The starting design was a nanobody (VHH) modelled against an autophagy-related protein from Stentor coeruleus. All structures and effects described here were computed, and none was measured. Residues are numbered sequentially along each chain.

Target: MWKFKEDHTLDERKKEVGKIARFWPDKIPMVLEKFKNSRLDNIPKAKLLCPRTYSFFQFISCLRTKLKLDSKQALYVFANEKQLVTGDKSILELYEECKDEDGFLYLKYCEHETLGCNYNLSSE

Starting nanobody: QVQLVESGGGLVQPGGRLRLSCAASGFIFSLEVMQWYRQSPGTERELVAAISADGRITDYGDSVKGRFTISRDNAKTTVYLEMNSLKPEDTATYYCSAYEFLFQYWGRGTQVTVSS

Co-folded model of the target and the binder:
Amino acid sequence: MWKFKEDHTLDERKKEVGKIARFWPDKIPMVLEKFKNSRLDNIPKAKLLCPRTYSFFQFISCLRTKLKLDSKQALYVFANEKQLVTGDKSILELYEECKDEDGFLYLKYCEHETLGCNYNLSSE
Amino acid sequence: QVQLVESGGGLVQPGGRLRLSCAASGFIFSLEVMQWYRQSPGTERELVAAISADGRITDYGDSVKGRFTISRDNAKTTVYLEMNSLKPEDTATYYCSAYEFLFQYWGRGTQVTVSS
Repeated sequence: MWKFKEDHTLDERKKEVGKIARFWPDKIPMVLEKFKNSRLDNIPKAKLLCPRTYSFFQFISCLRTKLKLDSKQALYVFANEKQLVTGDKSILELYEECKDEDGFLYLKYCEHETLGCNYNLSSE
Repeated sequence: QVQLVESGGGLVQPGGRLRLSCAASGFIFSLEVMQWYRQSPGTERELVAAISADGRITDYGDSVKGRFTISRDNAKTTVYLEMNSLKPEDTATYYCSAYEFLFQYWGRGTQVTVSS
């Protein structure tokens, strides 16, 4: 389900969060992955450090720039693959509500509002 | 825009020494943590060393601890990796890295080859 969890054990992920807290005490550790069926660009090296003071709207703005999306292109982000995130929530509030047991905040993105980005993409 | 340029790599015999440098620009260097990573073909990049913005906190990968030293000169916007007692398994491309804003940035890398 998460490539990052497949590549790293729970103990390794917890150790990484501890290192982040030591070196970047003002940042929120995040893992950002694309829904499998999304046609949006993949962001390599999905581990991000977000300032504690950011709103989710500020985070989305940065992400849109990274993905080179224009104003007509939709971007939706889900916490734990279940919760569509709104722009008025702070990143710290989202972290406290949704962080994983390992200490990372896990987010997925796609171009569709439906959970899991469940459009048929079989025609190439 | 963030630029990281590594230098100082080369061919060295086992037991030898090298000093890597990374010249940084395009961000406020004195406010950011700096890191060295390395990568051998067919492997993921692995953390070698990290140093806090003020230089007071450092960390090292287990395989290099005691042999490598990270340091920084904020006036020259440069981070260093002093590599002693080099072993063939230290052969890799070495990358300088920093998080600026949300995202991690990388240099192009410098090759270190430890071979007799």

The nanobody covered two patches. Its V33, A50, S52, I57 and D59 gathered around the target's helical F23, with V33, Q35 and Y99 against the neighboring W24. Its CDR3 lay along the target strand containing L48, L49 and C50 and reached a helix bearing F59, C62 and K66. This design was the first lead.

## Mutant 1: F103→G

F103 in CDR3 rested against the target's L48 and K66. With glycine there, predicted binding was far weaker. No reliable pose emerged, probably because the ring had been an anchor between the target's strand and helix.

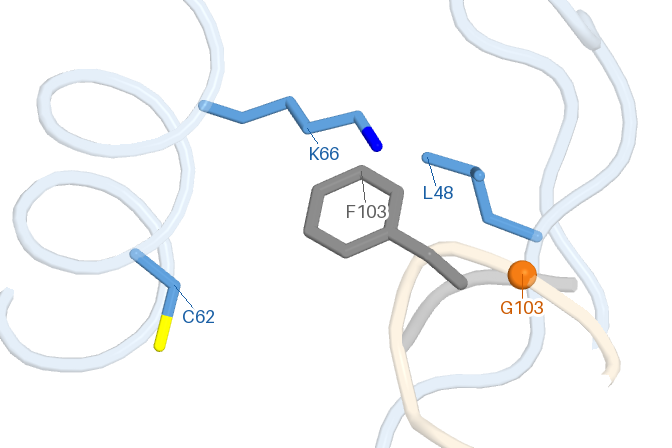
F103→G near target L48, C62 and K66, with the old side chain gray, the new residue orange and the target's residues blue. Each close-up shows one of several predicted models, with close polar atoms joined by dashes; some don't hold up in repeat predictions, and the text doesn't count them.

## Mutant 2: T58→V

T58 in CDR2 only grazed the target's R22 and F23. Valine left predicted affinity essentially unchanged. It was just as peripheral, suggesting that the threonine hydroxyl contributed little.

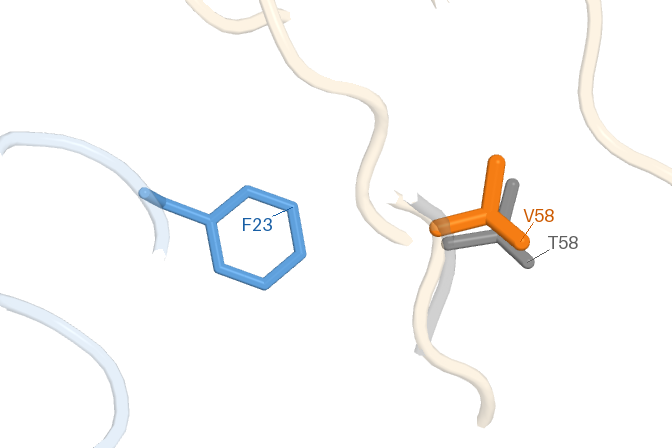
T58→V beside target F23.

## Mutant 3: V33→W

V33 in CDR1 sat against the target's F23 and W24. The tryptophan mutant was predicted to bind much worse and could not be placed with confidence. Its bulky indole probably found no room between those rings.

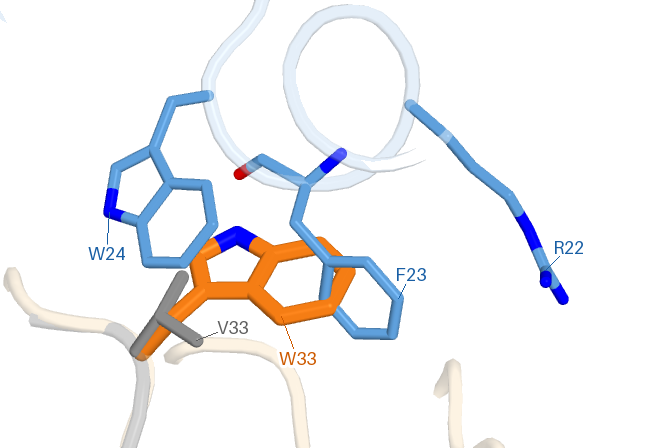
V33→W laid onto the earlier pose, with target R22, F23 and W24.

## Mutant 4: T58→I

Isoleucine next replaced T58, at the fringe of the target's R22 and F23. Predicted affinity rose, and this mutant became the current lead. I58 still only brushed those residues, so the contacts do not explain why it helped when valine had not.

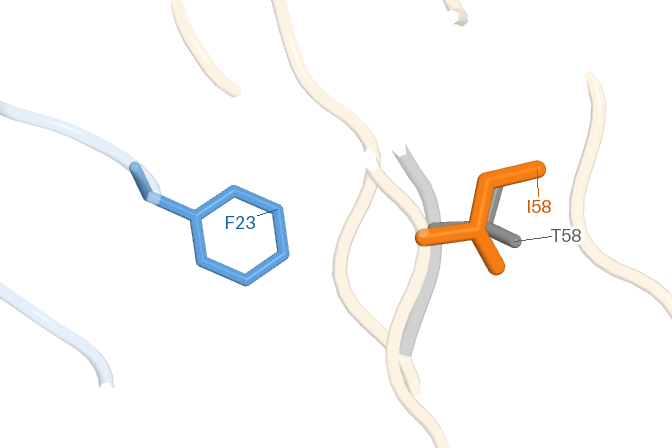
T58→I beside target F23.

## Mutant 5: Y99→W

Y99 in CDR3 touched the target's W24 and L49 and hydrogen-bonded to the backbone of its K47. Predicted binding was weaker with tryptophan. The larger ring reached target W24, K47, L48 and L49 but lost the hydrogen bond, which apparently mattered more than the added surface.

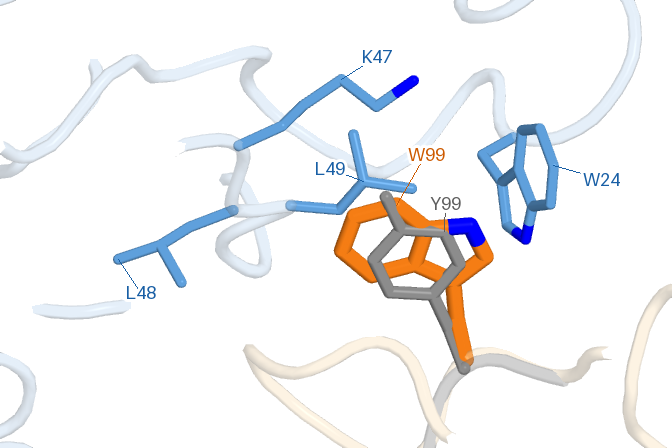
Y99→W among target W24, K47, L48 and L49.

## Mutant 6: E32→Q

E32 in CDR1 had no lasting contact with the target. Removing its charge made no appreciable difference to predicted affinity. Glutamine stayed clear of the target too.

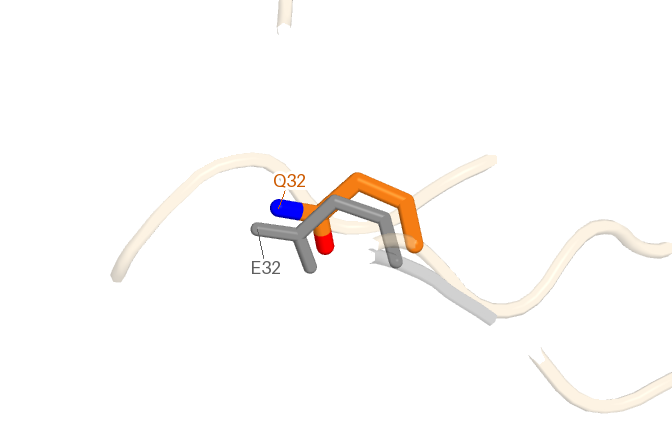
E32→Q, with no target residue close enough to draw.

## Mutant 7: F103→L

This substitution put a smaller hydrophobic side chain in place of the ring lying against target L48 and K66. Predicted affinity fell sharply, and the model gave no dependable pose. Hydrophobicity alone seemed insufficient without the size and flat shape of phenylalanine.

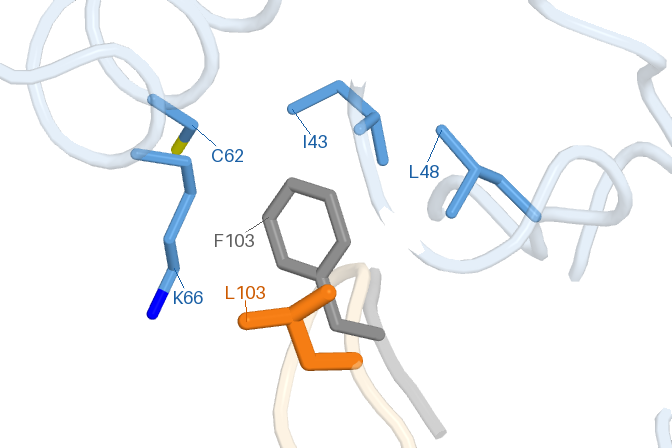
F103→L near target I43, L48, C62 and K66.

## Mutant 8: I57→P

I57 in CDR2 leaned on the target's R22 and F23. With proline, predicted binding was much weaker and the pose uncertain. Proline has less reach and restricts the backbone, and either could have disturbed this patch.

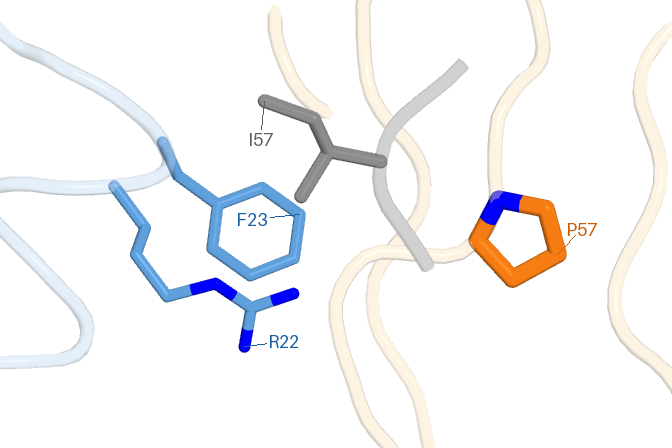
I57→P laid onto the earlier pose, with target R22 and F23.

## Mutant 9: L102→Y

L102 in CDR3 shared a backbone hydrogen bond with the target's L49, while its side chain met C50, F59 and C62. The tyrosine mutant was predicted to bind far worse. It kept those contacts and added target P51 and Y54, but the ring was probably too large to settle comfortably.

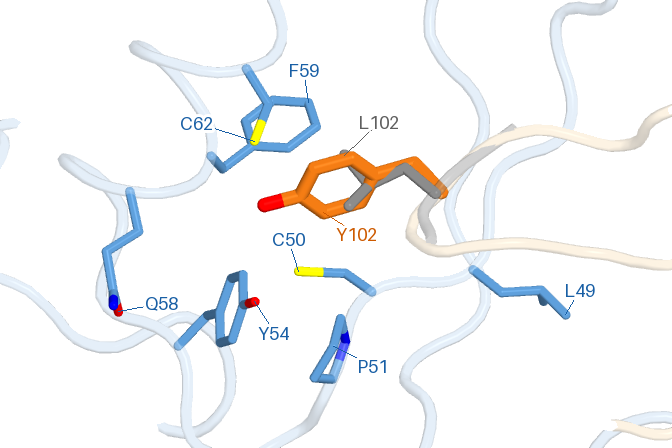
L102→Y among target L49, C50, P51, Y54, F59 and C62.

## Mutant 10: L102→I

The same leucine, bonded to target L49 and nestled against C50, F59 and C62, was exchanged for its isomer. Predicted affinity was higher, and the current lead now carried I58 and I102.

I102 kept the backbone bond and touched target L49, C50 and F59. Nearby, the nanobody's Y99 gained contact with target L48, and its F103 with target C62. Isoleucine's beta branch favors an extended backbone, which may have seated the whole loop more closely along the target strand.

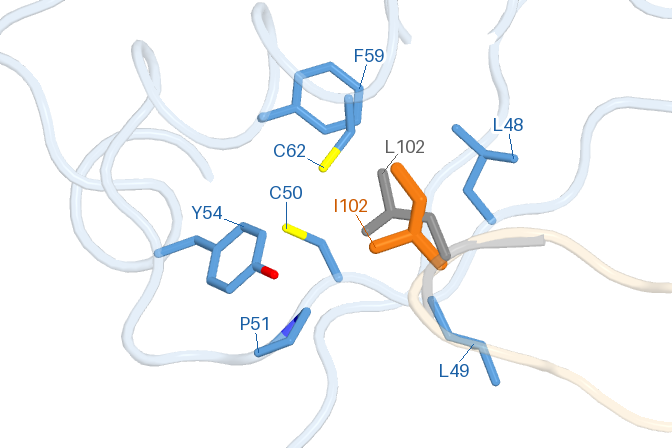
L102→I among target L48, L49, C50, F59 and C62.

## Mutant 11: I51→L

I51 in CDR2 had only a glancing contact with the target's F23. Predicted binding held steady with leucine, which was equally marginal to the interface.

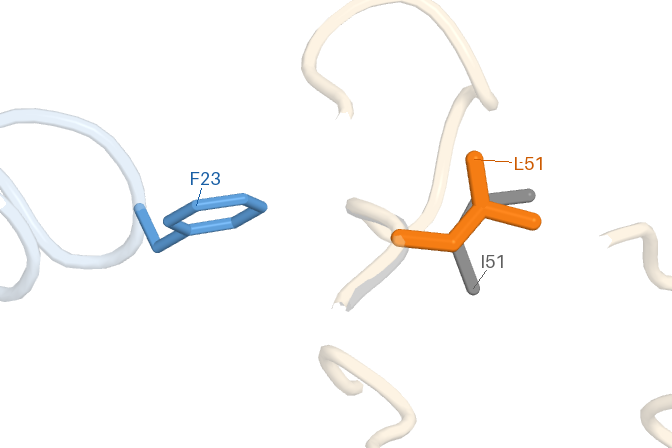
I51→L near target F23.

## Mutant 12: I57→Y

Tyrosine replaced the isoleucine lying against the target's R22 and F23. Predicted affinity was lower. Y57 retained only the F23 contact, and a salt bridge between the nanobody's D59 and target R22 disappeared. The ring may have unsettled the arginine.

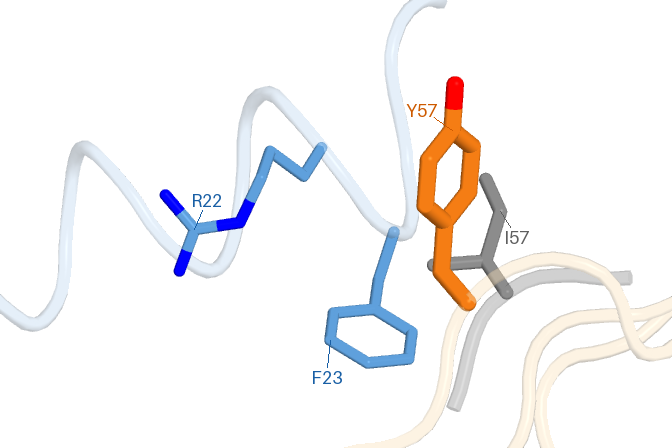
I57→Y beside target R22 and F23.

## Mutant 13: V33→P

Proline took the place of the valine touching target F23 and W24. The mutant was predicted to bind about as well as the current lead and was not carried forward. P33 met both rings, suggesting that a compact, nonpolar residue was sufficient.

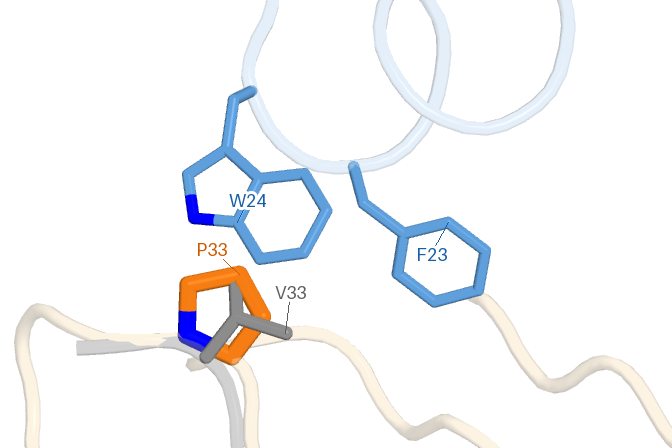
V33→P against target F23 and W24.

## Mutant 14: F103→D

In the current lead, F103 contacted target L48, C62 and K66. Aspartate made predicted binding far weaker. D103 formed a salt bridge with K66, but the pose shifted. The nanobody's E32 paired with target K27 and its F101 reached target C50 and F59, while its Y99 left target W24 and its D59 lost target R22. The new charge pairs apparently could not replace the hydrophobic anchor.

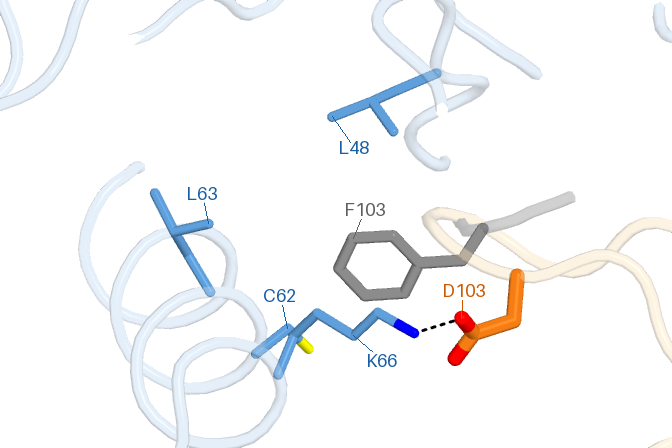
F103→D near target L48, C62, L63 and K66.

## Mutant 15: I102→F

I102 held the backbone bond to target L49 and lay against L49, C50 and F59. Predicted affinity fell steeply with phenylalanine.

Like tyrosine, the ring kept the bond and spread toward target P51 and Y54. Meanwhile, the nanobody's Y99 lost its hydrogen bond to target K47 and its contact with L48, and F103 lost target C62. Since both aromatics fared poorly, bulk was the likely cause, pushing neighbors out of position.

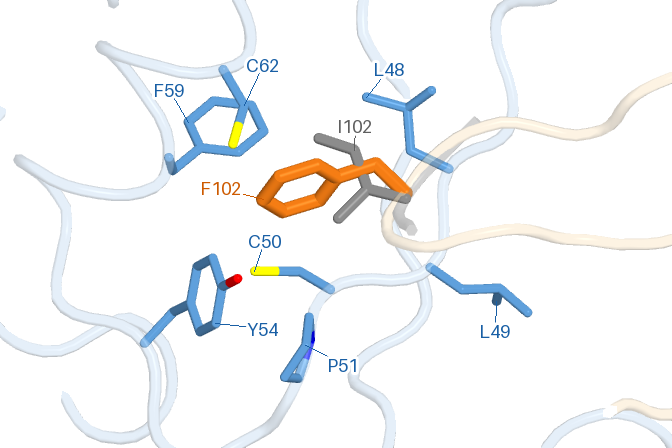
I102→F among target L49, C50, P51, Y54, F59 and C62.

## Mutant 16: F101→E

F101 in CDR3 touched the target's C62 in the current lead. With glutamate, predicted binding was stronger, and the substitution joined I58 and I102 in the current lead. E101 gave up the C62 contact and made a backbone hydrogen bond to target K27. A negative charge near that lysine may also have helped, although no salt bridge appeared.

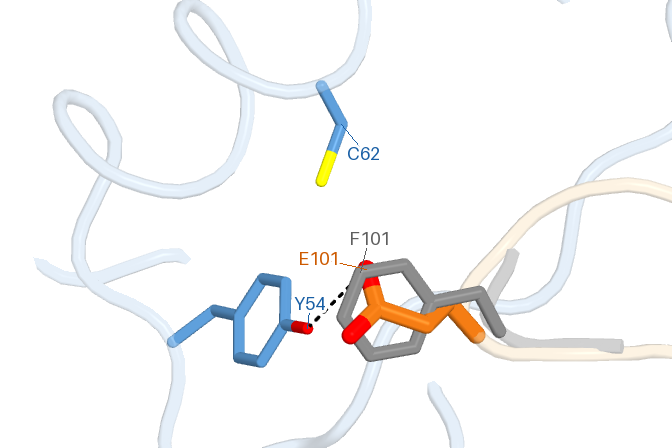
F101→E near target Y54 and C62.

## Mutant 17: F103→L

Leucine was tested again, now that F103 contacted target L48, C62, L63 and K66. Predicted affinity fell, though less than before. L103 kept only K66, and the nanobody's Y99 lost its K47 hydrogen bond and L48 contact. New contacts from E101 to target C62 and from Y105 to target K66 did not compensate. The ring seemed to support its neighbors as well as fill its own site.

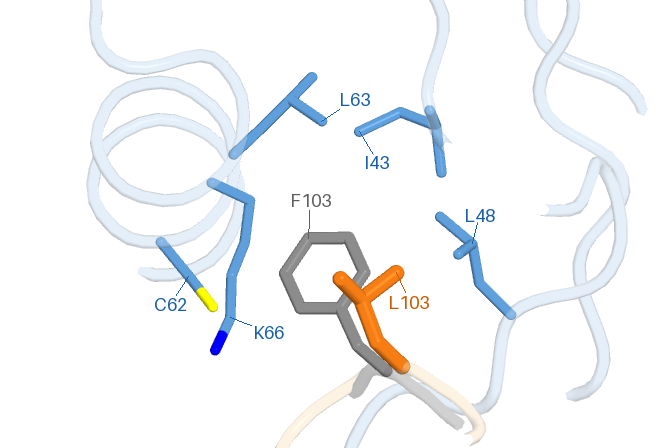
F103→L near target I43, L48, C62, L63 and K66.

## What this target wants

The best design combined T58→I, L102→I and F101→E. It had a confidently modelled interface and was predicted to bind far better than the start.

Final nanobody: QVQLVESGGGLVQPGGRLRLSCAASGFIFSLEVMQWYRQSPGTERELVAAISADGRIIDYGDSVKGRFTISRDNAKTTVYLEMNSLKPEDTATYYCSAYEEIFQYWGRGTQVTVSS

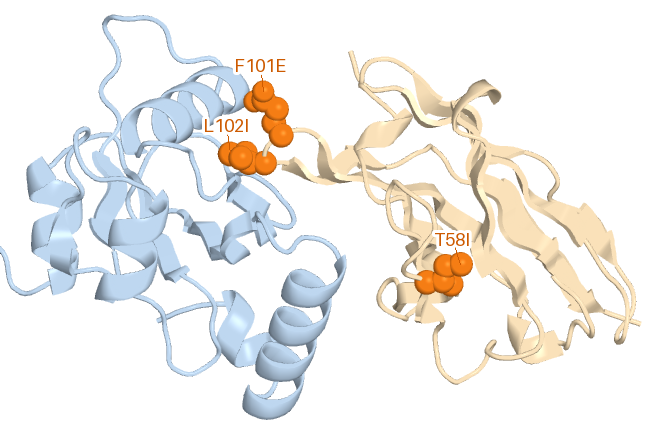
The final complex, with the target pale blue, the nanobody pale orange and the changed side chains as orange spheres.

The predictions favor a closely fitted CDR3. They call for phenylalanine at nanobody position 103, against target L48, C62, L63 and K66, and isoleucine at 102, with its backbone bonded to target L49. Tyrosine at 99 supplies both packing and a hydrogen bond to the target's K47 backbone. At 101, near target K27, glutamate is preferred to phenylalanine.

Around target R22, F23 and W24, they favor a compact nonpolar residue at nanobody position 33 and isoleucine at 57 and 58, the last making a backbone hydrogen bond to R22 in the final model. Nanobody positions 32 and 51 tolerated conservative changes.

The changes to avoid were aromatic rings at 33, 57 or 102, tryptophan at 99, proline at 57, and smaller or charged residues at 103. Extra contacts did not raise predicted affinity when they came at the expense of those already holding the interface together.